Client: How can a binder cover a site where greasy side chains lie among acidic, basic and polar ones? My target is the antitoxin Xre/MbcA/ParS-like toxin-binding domain-containing protein from Massilia.

Target sequence: MSIKETGKRPAAPQTAHQPSNAIALDSGAAVRDDQNGFASLLRDLASNQRRAIDAIRLGFPATLLKDAAWYFDVSAGRIRSIVRLPETTAHALVKRGANMDAAASERLWRLAHLVAMAQDVFEDDEAAKTWLRSPNRVFGDAAPMDYLDTEPGAMSVRQVLNAIATGGAA

Starting minibinder, 83 residues: SENEREYERLKREVKRLMREERPPEEFEAVLARVKALLAKVRREDDGSAEAFALDQQVYALVILAQIGLNPARRRARDAALNS

Consultant: It has to bury the nonpolar surface while leaving polar groups a partner or access to water. This binder lays its third helix along the site, with further contacts from the first two. Every structure and outcome here is computed, and none rests on measurement.

Client: If the binder acquires Q57->S and L81->R, which way does binding move?

Consultant: Upward, by prediction. Both sit in helix 3. Q57 rests against target I164, whereas the smaller serine only grazes A163 and I164. Position 81 has no lasting target contact either way. Relief of crowding at 57 is plausible, but neither mutation can be credited alone. Both enter the working design.

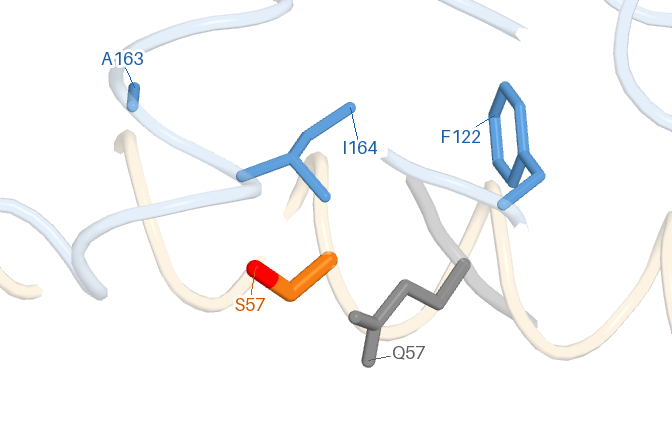
Q57->S near target F122, A163 and I164, with the old side chain gray, the new one orange and target residues blue. Throughout, dashed lines are the polar contacts of just the one model drawn; some don't hold up in repeat predictions, and the text doesn't count them.

Client: Is R42->K with I63->T an upgrade?

Consultant: No, a large predicted downgrade. Binder R42, in helix 2, lies beside target R137, and I63, in helix 3, presses against target T130 and W131. The variant cannot be placed reliably, so its contacts are unknown. Threonine may be too small and polar there, but the two effects cannot be separated.

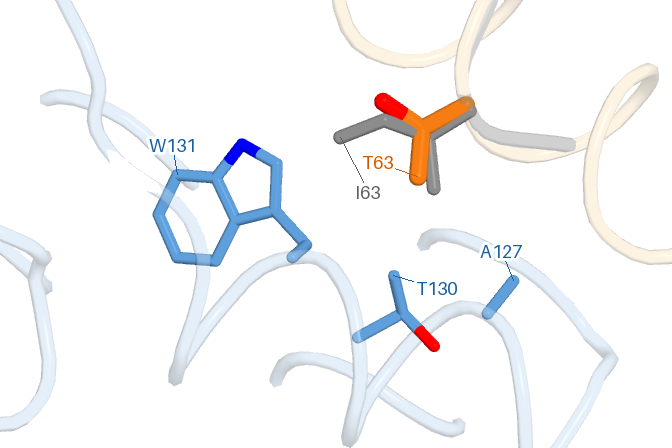
I63->T near target A127, T130 and W131, with the variant overlaid on the earlier design's pose.

Client: After K15->A, does the binder attach better?

Consultant: No, it is expected to attach far less well. In the working design, K15 in helix 1 forms a salt bridge with target E123, while alanine holds no contact. Elsewhere, binder D45 gains a bridge to target R137 and binder A53 loses target A163. The new bridge apparently cannot make up for the losses, and K15 stays.

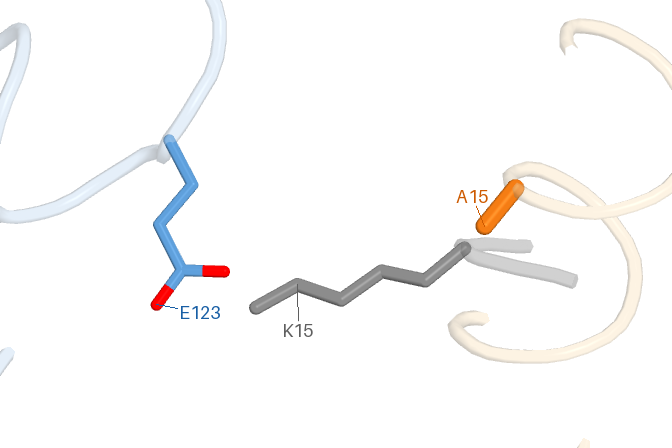
K15->A beside target E123.

Client: Say we put in R42->N. Gain, loss or no real change?

Consultant: No real change is predicted. Arginine touches target R137 despite their shared positive charge, and neutral asparagine hydrogen-bonds to it instead. Lost packing may offset the friendlier chemistry. The working design keeps R42.

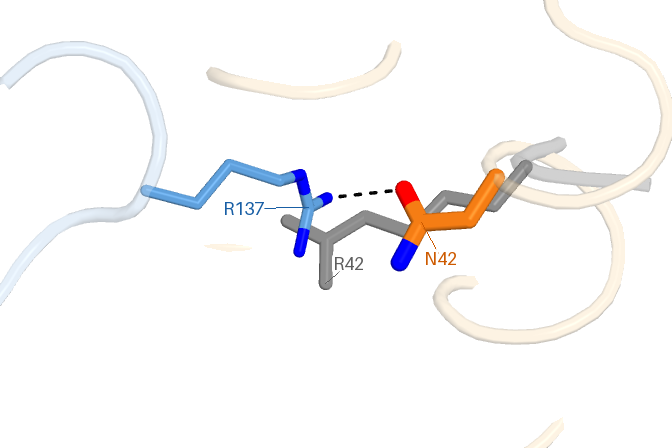
R42->N beside target R137.

Client: Is the I63->V variant a stronger binder?

Consultant: No, it is modelled as much weaker. Isoleucine reaches target T130 and W131, while valine, one carbon smaller, keeps only T130. This suggests that being hydrophobic is not enough here, and that reaching the tryptophan matters.

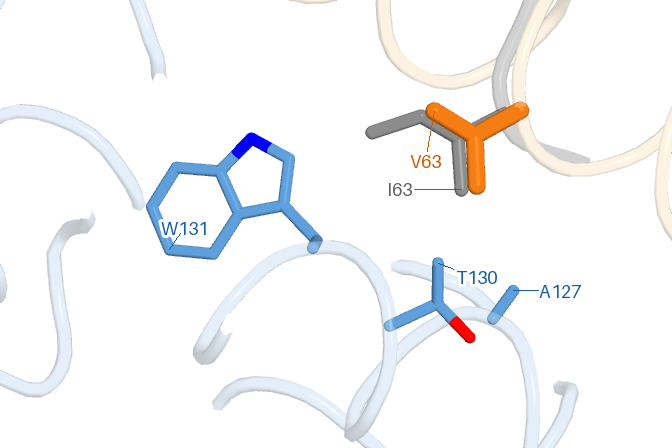
I63->V near target A127, T130 and W131.

Client: With Q56->R and L64->A together, where does binding go?

Consultant: Sharply downward, the predictions say. From helix 3, Q56 hydrogen-bonds to target N136 and nestles against V138, V160 and I164, while binder L64 leans on target D124. No dependable binding geometry emerges for the variant. A bulky charge among nonpolar residues could be responsible, as could lost leucine packing.

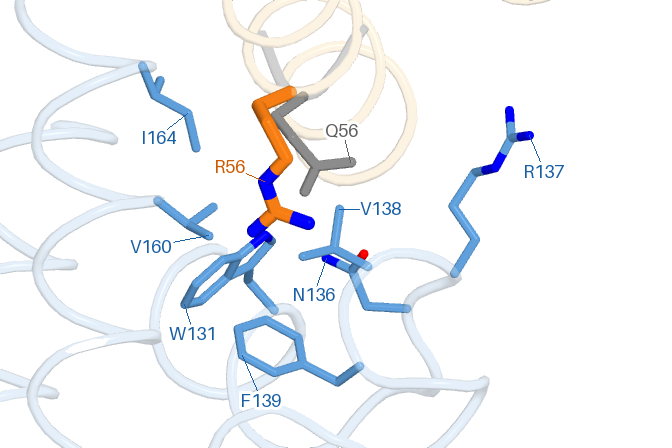
Q56->R near target W131, N136, V138, V160 and I164, overlaid on the earlier design's pose.

Client: Does A53->L upgrade the working design?

Consultant: No, it is computed to be a severe downgrade. Alanine in helix 3 fits against target A163 and G167, and with leucine the binder's placement becomes uncertain. Such small residues let backbones approach closely, so there is probably no room for leucine.

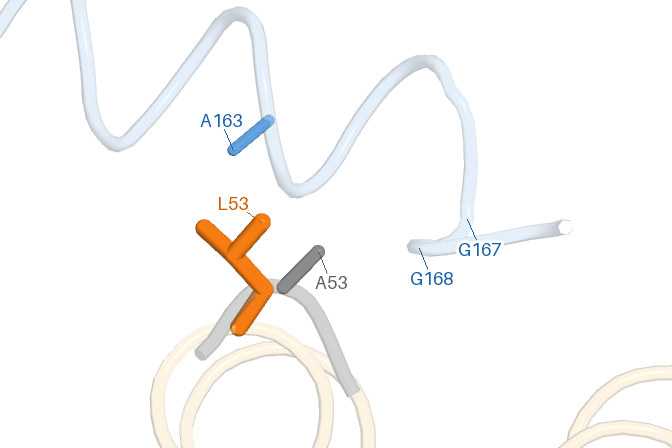
A53->L near target A163, G167 and G168.

Client: Does the binder hold on better with F52->L and Q56->E?

Consultant: No, less well by prediction. F52 in helix 3 spans target V138, V160 and A163, but leucine retains only V138. Glutamate at 56 keeps glutamine's contacts and adds a hydrogen bond to target W131. The cost could come from reduced nonpolar coverage or from partly burying a charge, and this trial cannot tell which.

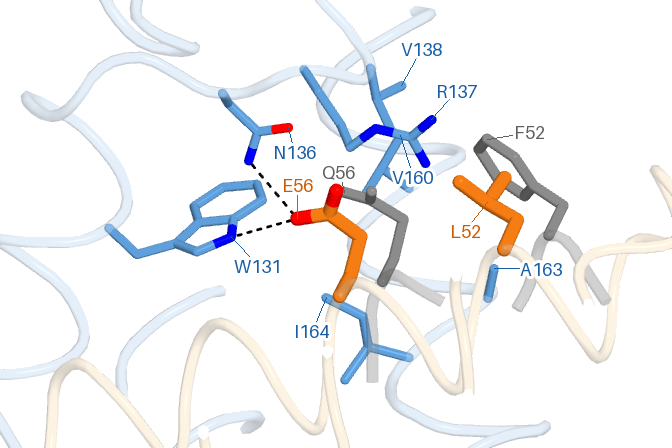
F52->L and Q56->E near target W131, N136, V138, V160, A163 and I164.

Client: Suppose we introduce S57->T. Gain, loss or neither?

Consultant: A predicted loss. Serine skims target A163 and I164, and threonine skims I164 and G168. These faint contacts do not explain the result, though threonine's branched side chain generally sits less comfortably in a helix.

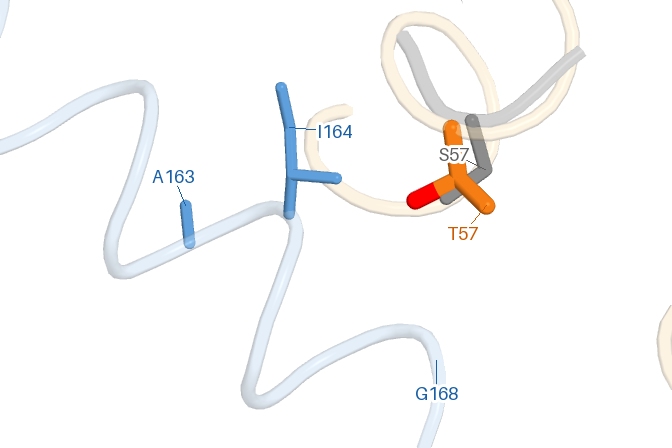
S57->T near target A163, I164 and G168.

Client: Does R42->E make a stronger binder?

Consultant: Yes, stronger as modelled. Glutamate still lies against target R137, but a salt bridge replaces the meeting of like charges. Since neutral asparagine makes no real difference, the opposite charge seems to be what helps. E42 joins the working design.

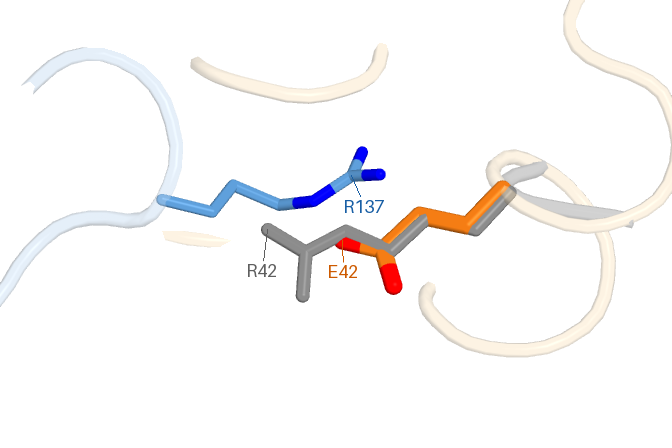
R42->E beside target R137, with the old binder overlaid on the new pose.

Client: If the working design takes I67->V, which way does binding shift?

Consultant: Upward, by a large predicted margin. Isoleucine in helix 3 contacts target E126 and A127, and valine keeps both and adds T130. The smaller side chain may let the helix settle closer. The same substitution is costly at 63, so the best size depends on the surroundings. V67 is carried forward.

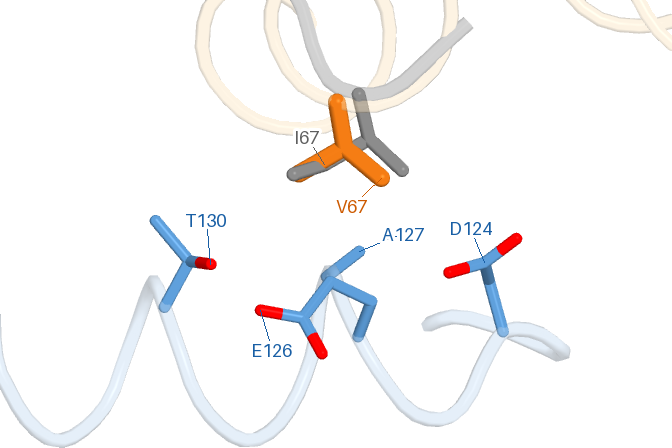
I67->V near target D124, E126, A127 and T130.

Client: Is E50->Y with S57->T an upgrade?

Consultant: No, a computed downgrade. Position 50, in helix 3, has no persistent target contact with either side chain. T57 brushes target G167 and G168 as well as serine's neighbours A163 and I164, while binder A53 loses its packing against A163 and G167. Threonine may disturb that close fit, consistent with its earlier result, although tyrosine could contribute.

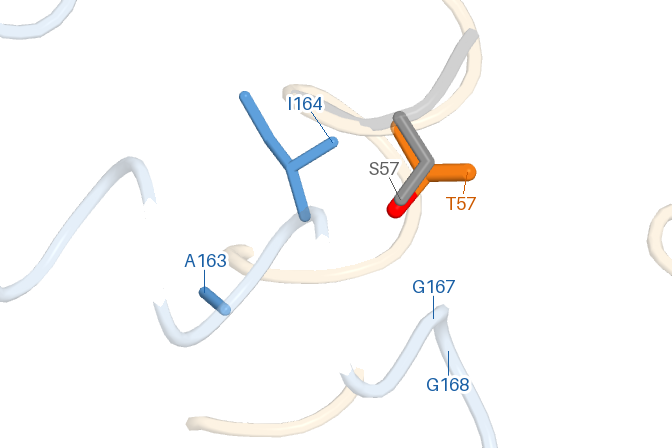
S57->T near target A163, I164, G167 and G168.

Client: After E42->K, is attachment any better?

Consultant: No, it is predicted to be poorer. The salt bridge gives way to a positive charge beside target R137. Binder D55 also loses its bridge to R137, and binder Q56 and Y59 lose their hydrogen bond and packing, respectively, with target N136. Repulsion seems to unsettle the grip on this loop.

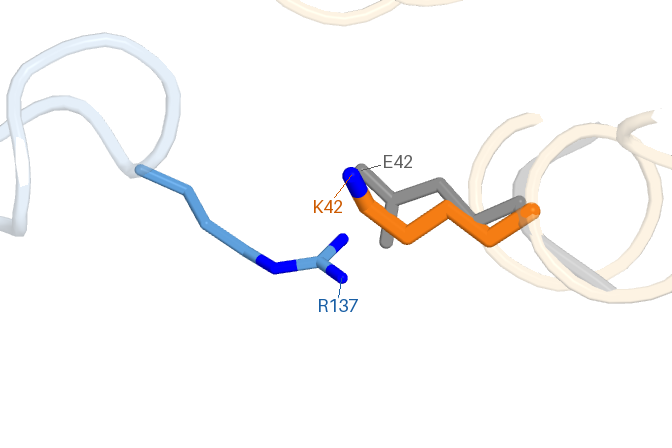
E42->K beside target R137.

Client: Say we build in L64->S. Does binding gain, lose or hold level?

Consultant: It loses heavily in the prediction. Leucine rests on target D124, whereas serine makes only glancing contact with F122 and A127. Even an aspartate offers some carbon surface to pack against, and serine is probably too small to fill the space.

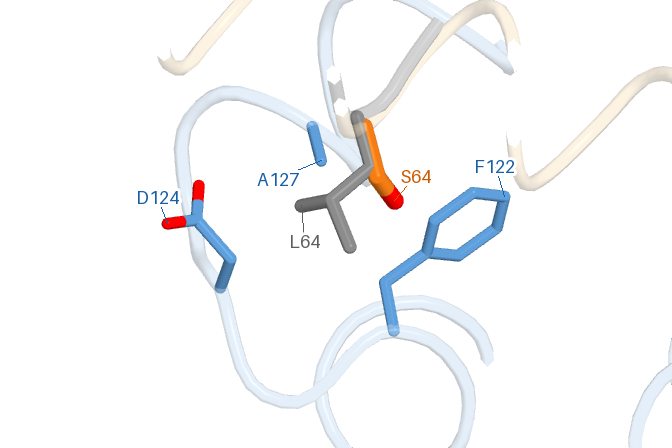
L64->S near target F122, D124 and A127.

Client: Is a variant with D55->P and V67->I a stronger binder?

Consultant: No, it is expected to be far weaker. Binder D55 bridges to target R137 and V67 contacts target E126, A127 and T130, but the variant has no trustworthy placement. Proline removes the charge and may distort helix 3, while isoleucine reverses a favorable mutation. Their shares of the loss are unknown.

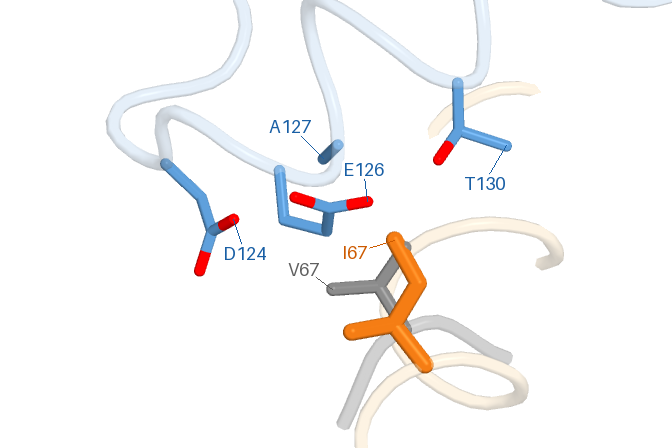
V67->I near target D124, E126, A127 and T130.

Client: Which design comes out best overall?

Consultant: The one carrying R42->E, Q57->S, I67->V and L81->R. Its predicted binding is far better than the starting design's, and its interface is modelled with confidence.

Its sequence: SENEREYERLKREVKRLMREERPPEEFEAVLARVKALLAKVEREDDGSAEAFALDQSVYALVILAQVGLNPARRRARDAARNS

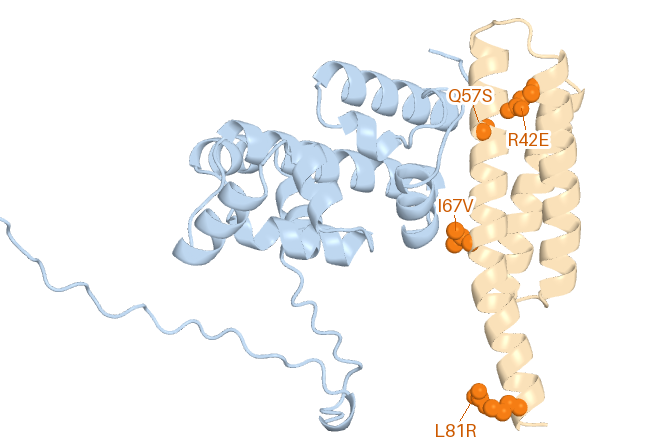
The final complex, with the target pale blue, the binder pale orange and side chains that differ from the start as orange spheres.

Client: So what does this target want from a binder?

Consultant: The predictions favor a closely fitted helix flanked by complementary charges: binder K15 facing target E123, and binder E42 and D55 facing target R137.

Along that helix, they favor tiny alanine at 53, isoleucine at 63 to reach target W131, leucine's bulk at 64 and compact valine at 67. Aromatic F52 and neutral, hydrogen-bonding Q56 cover the target patch around V138 and V160, although they, like D55, change only alongside other mutations. Binder Y59 hydrogen-bonds to the backbone of target P135, and binder A60 meets target F122 and I164, but neither is varied.

The predictions argue against positive charge at 42, removing the lysine at 15, bulk at 53, threonine at 57 and shrinking 63 or 64. Less certainly, they also disfavor charge at 56 and proline within the binding helix.